Designing a minibinder against a SnoaL-like domain-containing protein

The site on this SnoaL-like domain-containing protein posed a mixed chemical problem: an alanine-rich helical surface with little to grip, bordered by polar and charged groups that cost energy to strip of water. All structures and binding outcomes here were computed, and none came from an assay.

Target sequence: MSNLETAKAMIAAYNAQDVDTYVSYMTDDACEANYRGDVVREGKEGTRSGLAAAFARWPQNHAEIKDAQQVGTYVLMREHVTRGPATDGSPLVEPFDVVAVYSFEGDKCSRVEFIR

Starting binder sequence: MSLIEKVREIREKVEEAIENNDKATLEALAKEKFELAADLKKAGIDPVKLENQVRNLEEHLEDPAWKVAAKALLSYLDRLLEKIEKKLE

Structure prediction before any mutation:
Amino acid sequence: MSNLETAKAMIAAYNAQDVDTYVSYMTDDACEANYRGDVVREGKEGTRSGLAAAFARWPQNHAEIKDAQQVGTYVLMREHVTRGPATDGSPLVEPFDVVAVYSFEGDKCSRVEFIR
Amino acid sequence: MSLIEKVREIREKVEEAIENNDKATLEALAKEKFELAADLKKAGIDPVKLENQVRNLEEHLEDPAWKVAAKALLSYLDRLLEKIEKKLE
């Protein structure tokens, strides 16, 4: 699969809350981070545990791909995120847009960076 | 048909469609799942999770990795059957 196709498969797994399939596309040391900011999930295992916690908190979470483009080894994906009600009683999060930049080393995602 | 029978039938169709690479059947099932959503509401089951899984499949049906979304729907249908069975007890 191309890097664009892999990033789409990662979103399909994310929307299925299939953490194991999601991280199967990542390198072992891959990070998810805010663009030019803090790491939010460190490594494949940090991503696995962080996403599992997020899906437990927001069981209706969904990311719709609005635009996706590949530029070299990067995939830029504009996503519309709807979290739905939280299980912990926290206030409803309003739907929001994000751009996720997926970096690849060969056929594996080595980094995801979020721009809001 | 009862709700549980409808869900079992859809589950079998989804499983078979995955095995046969039958994307046309999966696309057609989206309309049946809309009808299933109304039945779920009547049974006191929030249909949003089903609706999200169907939306995920539709969004990715033309991707090479469409089976990721299809297998997720199948897994959800298994969990839905368990939930319906508990409500019938």

The 89-residue binder met the site with helix 3, helix 4 and the loop between them. Each round began from the best design so far, and substitutions were carried forward only where stated. Residues belong to the binder unless marked as the target's.

Round 1. Arginine 55 went to lysine, aspartate 63 to arginine and valine 68 to isoleucine. Arg55 (helix 3) had hydrogen-bonded to target His62, Asp63 (loop) had touched target Lys8, and Val68 (helix 4) had rested on target Ala12, Ala13 and Thr21. The modeled complex suggested much looser binding than for the starting design. No reliable pose emerged. Arg63 might have repelled target Lys8, but the substitutions were not separated.

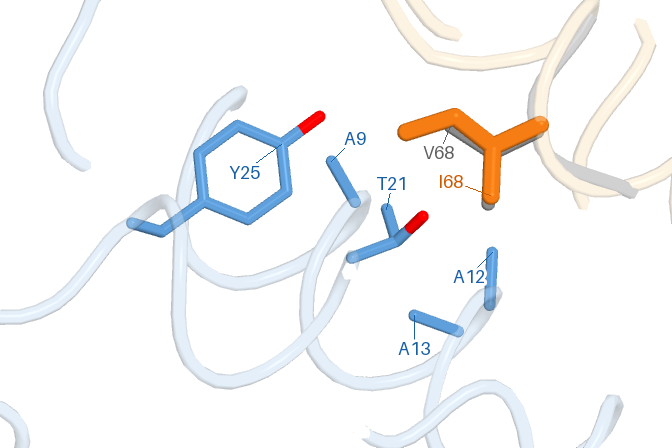
Valine 68 to isoleucine, overlaid on the earlier pose near target Ala9, Ala12, Ala13, Thr21 and Tyr25, with the old side chain gray, the new orange and the target blue. The close-ups each come from a single predicted structure, whose polar contacts are dashed; a bond that most other predictions lack is treated as absent in the text.

Round 2. Arginine 55 became aspartate, aspartate 63 valine and proline 64 glycine. The first two had contacted target His62 and Lys8, and Pro64, in the loop, target Met1 and Glu5. This binder was expected to bind less avidly than the best design so far. Its placement was uncertain. Glycine may have slackened the loop, and Asp55 may have repelled target Glu64.

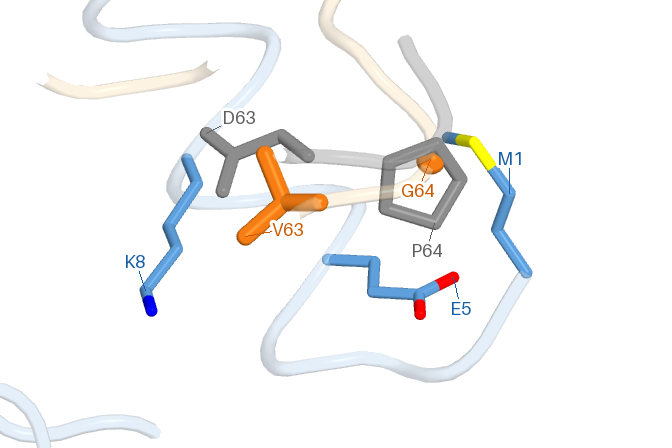
Proline 64 to glycine and aspartate 63 to valine, with target Met1, Glu5 and Lys8.

Round 3. Valine 48 changed to asparagine, histidine 60 to phenylalanine and valine 68 to aspartate. On helix 3, Val48 had touched target Gln60, and His60 target Lys8, Ile11 and Ala12; Val68 had covered the target's alanine patch. The predicted result was a far less potent binder. It found no convincing pose. Burying a carboxylate against alanines was one plausible cost.

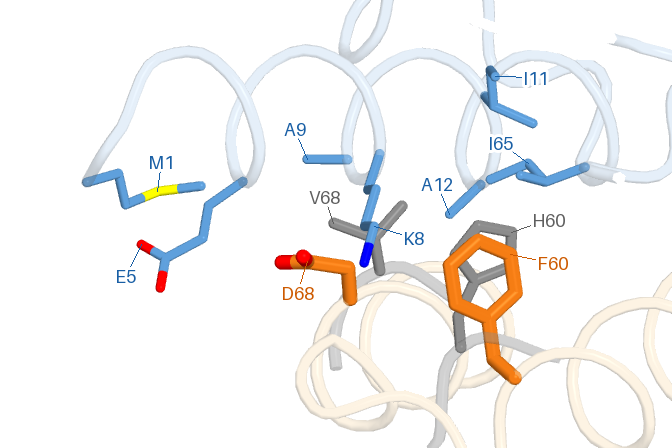
Histidine 60 to phenylalanine and valine 68 to aspartate, with target residues including Lys8, Ile11 and Ala12.

Round 4. Arginine 55, the hydrogen-bond partner of target His62, went to lysine alone. The model suggested looser binding than for the best design so far. The pose was unreliable. Lysine kept the charge, so arginine's reach or flat guanidinium group probably mattered.

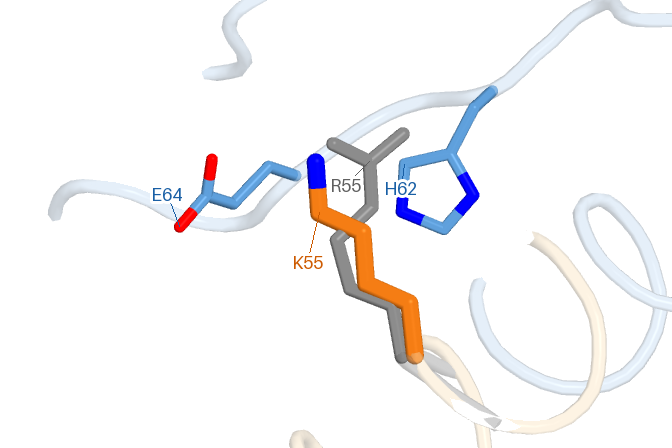
Arginine 55 to lysine, with target His62 and Glu64.

Round 5. Valine 48, which lay against target Gln60, became threonine. This binder was predicted to bind far more avidly, and it became the best design so far. Thr48 touched the same residue, so the contacts did not explain the gain. A hydroxyl may have suited that polar neighbor better than a methyl.

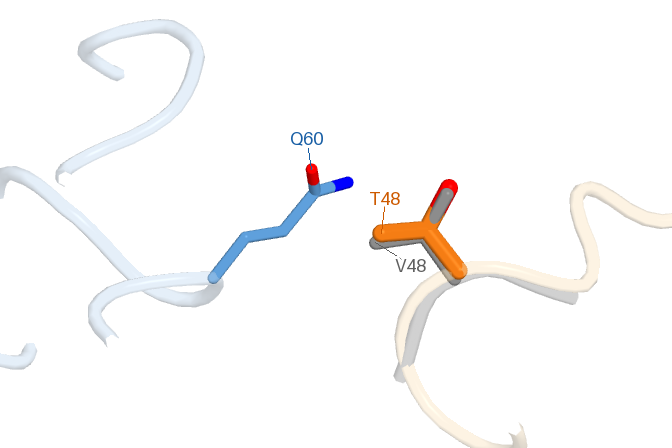
Valine 48 to threonine, with target Gln60.

Round 6. Lysine 49 went to arginine, glutamate 59 to leucine and valine 68 to tyrosine. On helix 3, Lys49 had grazed target Pro59 and Gln60, and Glu59 had hydrogen-bonded to target His62 beside target Glu64. Val68 had sat on the alanine patch. Together they were predicted to render the binder much less potent. No dependable complex formed in the model. Tyrosine may have been too bulky, and leucine could not keep the hydrogen bond.

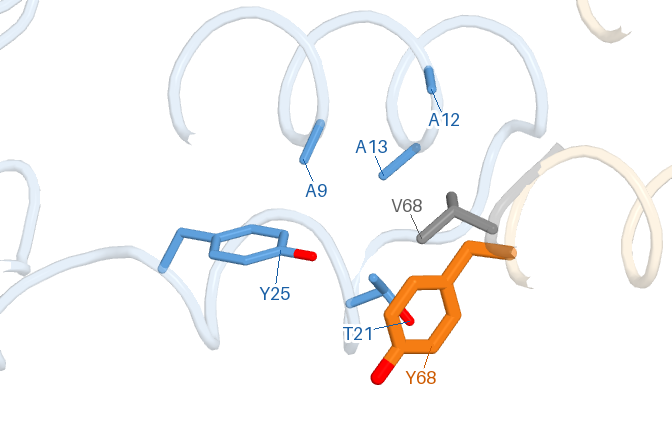
Valine 68 to tyrosine, overlaid on the earlier pose near target Ala9, Ala12, Ala13, Thr21 and Tyr25.

Round 7. Arginine 55 to lysine was tried on the Thr48 design, where the arginine leaned on target His62 without a hydrogen bond. The modeled complex pointed to much looser binding. Lys55 held no lasting target contact. Together with round 4, this suggested that arginine's broad contact with the ring mattered even without that bond.

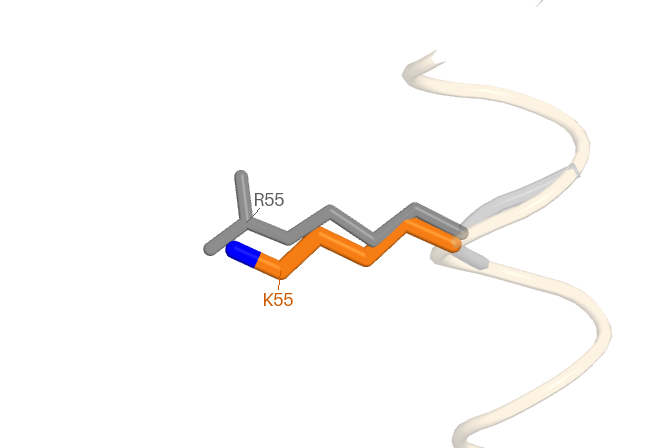
Arginine 55 to lysine, with the old binder overlaid on the new pose and no target residue close enough to draw.

Round 8. Glutamine 53, on helix 3, became serine. It had hydrogen-bonded to the backbone of target Asn15. The variant was expected to bind far less avidly than the best design so far. Ser53 lost steady contact, and His60, Pro64 and Val68 lost target Ile11, Met1 and Thr21, respectively. Serine was probably too short for a bond that had steadied the whole interface.

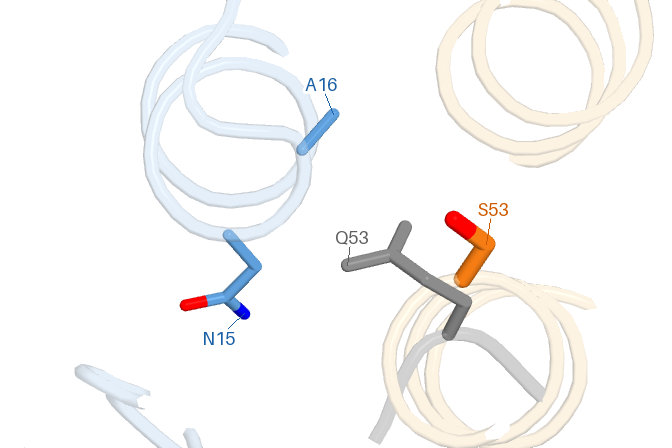
Glutamine 53 to serine, with target Asn15 and Ala16.

Round 9. Lysine 49 changed to arginine, aspartate 63 to glutamate and valine 68 to isoleucine. The old residues had, respectively, brushed target Pro59 and Gln60, touched target Lys8 and covered target Ala12, Ala13 and Thr21. The predictions indicated a more potent binder, and all three were kept. Arg49 hydrogen-bonded to the backbone of target Pro59, Glu63 stayed against target Lys8, and Ile68 extended to target Ala9 and Tyr25. Fuller hydrophobic packing may have helped, though no substitution could be credited alone. Arg49 and Ile68 had each appeared in losing combinations, so those losses had said little about them individually.

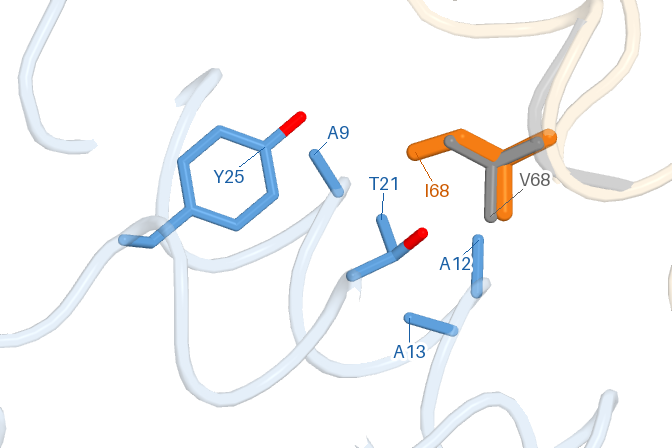
Valine 68 to isoleucine, with target Ala9, Ala12, Ala13, Thr21 and Tyr25.

Round 10. Aspartate 46 became glycine, arginine 49 valine and asparagine 52 glutamine. Asp46 (loop) had hydrogen-bonded to target Gln60, Asn52 (helix 3) to that residue's backbone, and Arg49 to the backbone of target Pro59. The model suggested looser binding than for the best design so far. Gly46 and Val49 made no steady contact, while Gln52 bonded to target His62 instead. That apparently did not make up for releasing the target's loop.

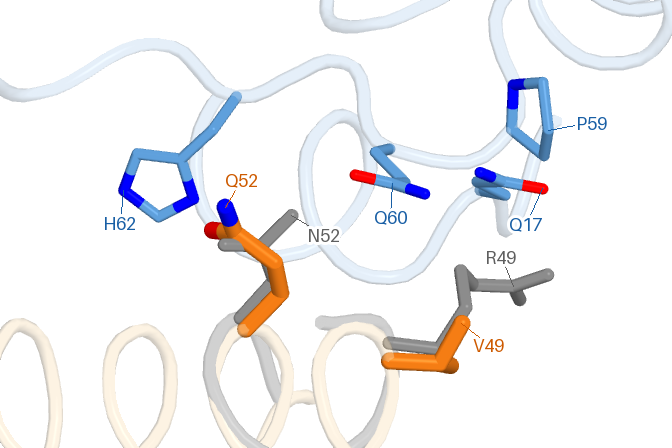
Asparagine 52 to glutamine and arginine 49 to valine, with target Gln17, Pro59, Gln60 and His62.

Round 11. Asparagine 56, on helix 3, went to isoleucine. It had hydrogen-bonded to target Asn15 and the backbone of target Ala12. This binder was predicted to bind much less avidly. It could not be placed with confidence, probably because a hydrocarbon side chain left those polar groups without partners.

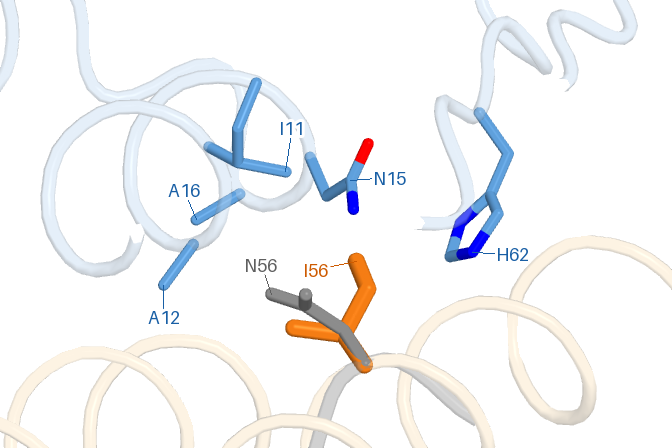
Asparagine 56 to isoleucine, overlaid on the earlier pose near target Ala12, Asn15 and their neighbors.

Round 12. The same asparagine 56, bridging target Ala12 and Asn15, became histidine. The computed outcome was a far less potent binder than the best design so far, again without a trustworthy pose. Histidine can hydrogen-bond, so this position seemed to need the small amide's geometry as well as polarity.

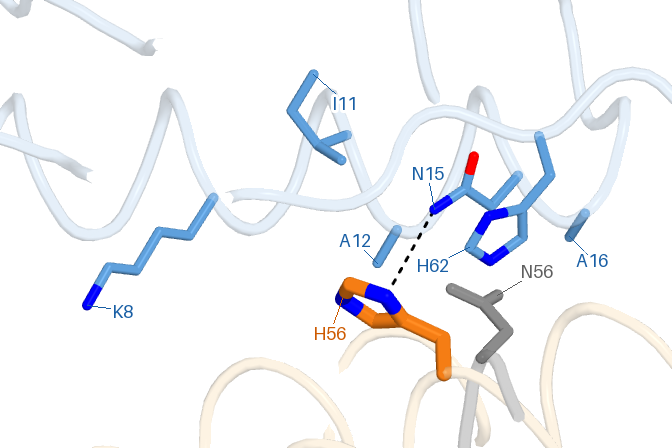
Asparagine 56 to histidine, with target residues including Ala12, Asn15 and His62.

Round 13. Arginine 49 went to glutamine, asparagine 52 to phenylalanine and proline 64 to alanine. The first two had bonded to the backbone of target Pro59 and Gln60, and Pro64 had touched target Met1 and Glu5. The modeled complex suggested much looser binding. Gln49 only skimmed the target's loop, Phe52 lay on target Gln60 without a hydrogen bond, and Ala64 kept only target Glu5. Asp46 and Gln53 lost their bonds, and Asn56 lost its bond to target Ala12. New bonds from Asn56 and His60 to target Asn15 apparently did not compensate.

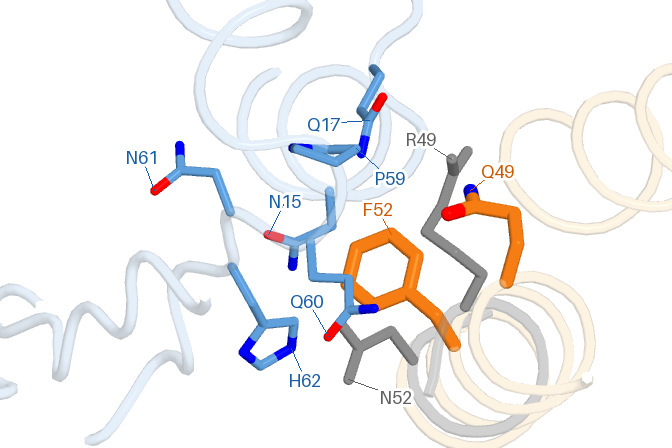
Asparagine 52 to phenylalanine and arginine 49 to glutamine, with target residues including Pro59, Gln60 and His62.

Round 14. Alanine 72, on helix 4 against target Ala16, became leucine. The variant was expected to bind far less avidly than the best design so far. No credible pose was found. The two alanines had probably left no room for a larger side chain.

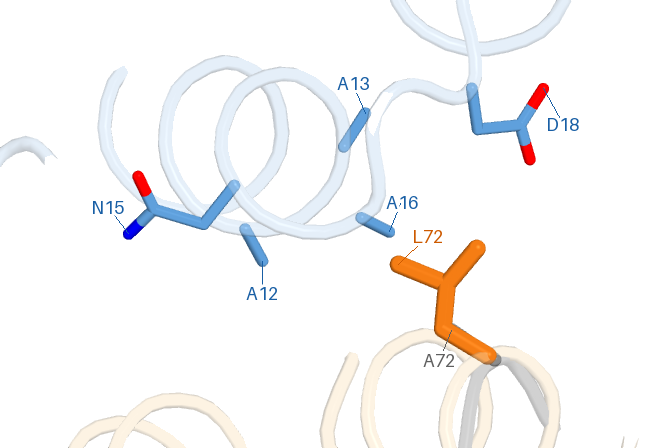
Alanine 72 to leucine, overlaid on the earlier pose near target Ala16 and its neighbors.

Round 15. Serine 75, on helix 4 and without steady target contact, changed to arginine. This was predicted to make the binder more potent, and it was carried forward. Arg75 formed a salt bridge with target Asp18, its length presumably reaching a charge that serine could not.

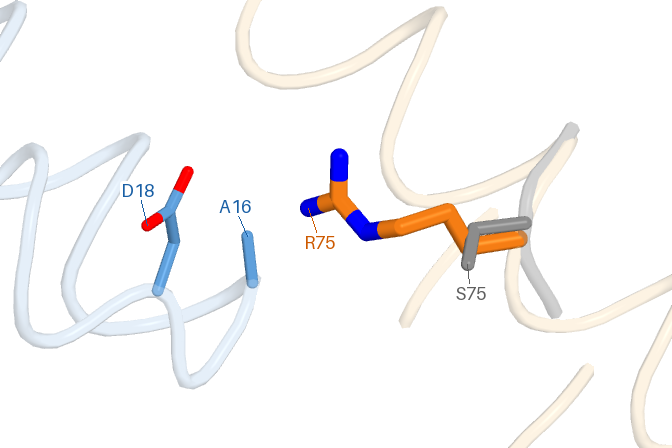
Serine 75 to arginine, with target Ala16 and Asp18.

Round 16. Lysine 23 became arginine, glutamate 59 glutamine and lysine 83 isoleucine. Neither Lys23 (helix 2) nor Lys83 (helix 4) had engaged the target, while Glu59 had bonded to target His62 near the like charge of target Glu64. The model suggested essentially unchanged binding, and the set was not kept. Arg23 and Ile83 stayed out of contact, and Gln59 hydrogen-bonded to the backbone of target Ile65. Relieved repulsion and a new bond may have balanced the lost one.

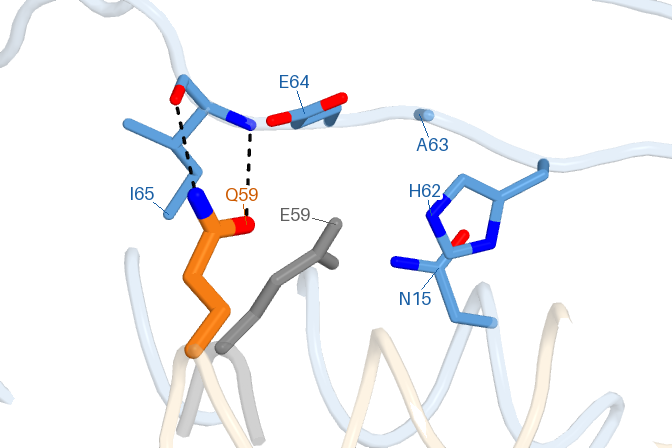
Glutamate 59 to glutamine, with target residues including His62, Glu64 and Ile65.

The best design overall came from round 15 and carried Thr48, Arg49, Glu63, Ile68 and Arg75. It had a confidently modeled interface and was predicted to bind far better than the start, although Arg49 was not among its steady contacts.

Final binder sequence: MSLIEKVREIREKVEEAIENNDKATLEALAKEKFELAADLKKAGIDPTRLENQVRNLEEHLEEPAWKIAAKALLRYLDRLLEKIEKKLE

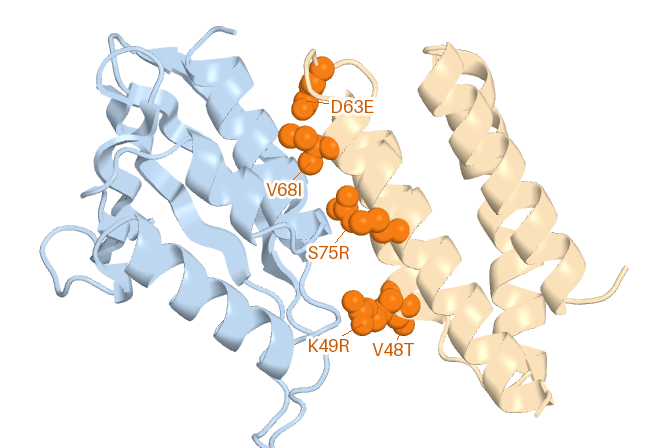
The final complex, with the target pale blue, the binder pale orange and the side chains that differ from the start as orange spheres.

The predictions favored a snug hydrophobic center, with Ile68 over the target's alanine patch and a small Ala72 opposite target Ala16. Beside it, they favored precisely sized amides: Gln53 for the backbone of target Asn15, and Asn56 for target Asn15 and Ala12. Arginine suited position 55, against target His62, and position 75, opposite target Asp18. Threonine was preferred at 48, beside target Gln60.

With less direct evidence, they supported keeping Asp46 and Asn52 on target Gln60, His60 on target Ile11 and Ala12, an acid at 63 near target Lys8, and Pro64 against target Met1 and Glu5. Position 59 appeared to accept glutamate or glutamine. The things to avoid were extra bulk at 72, a shortened side chain at 53, lysine at 55, replacement of Asn56 and, more tentatively, a charge or large ring at 68.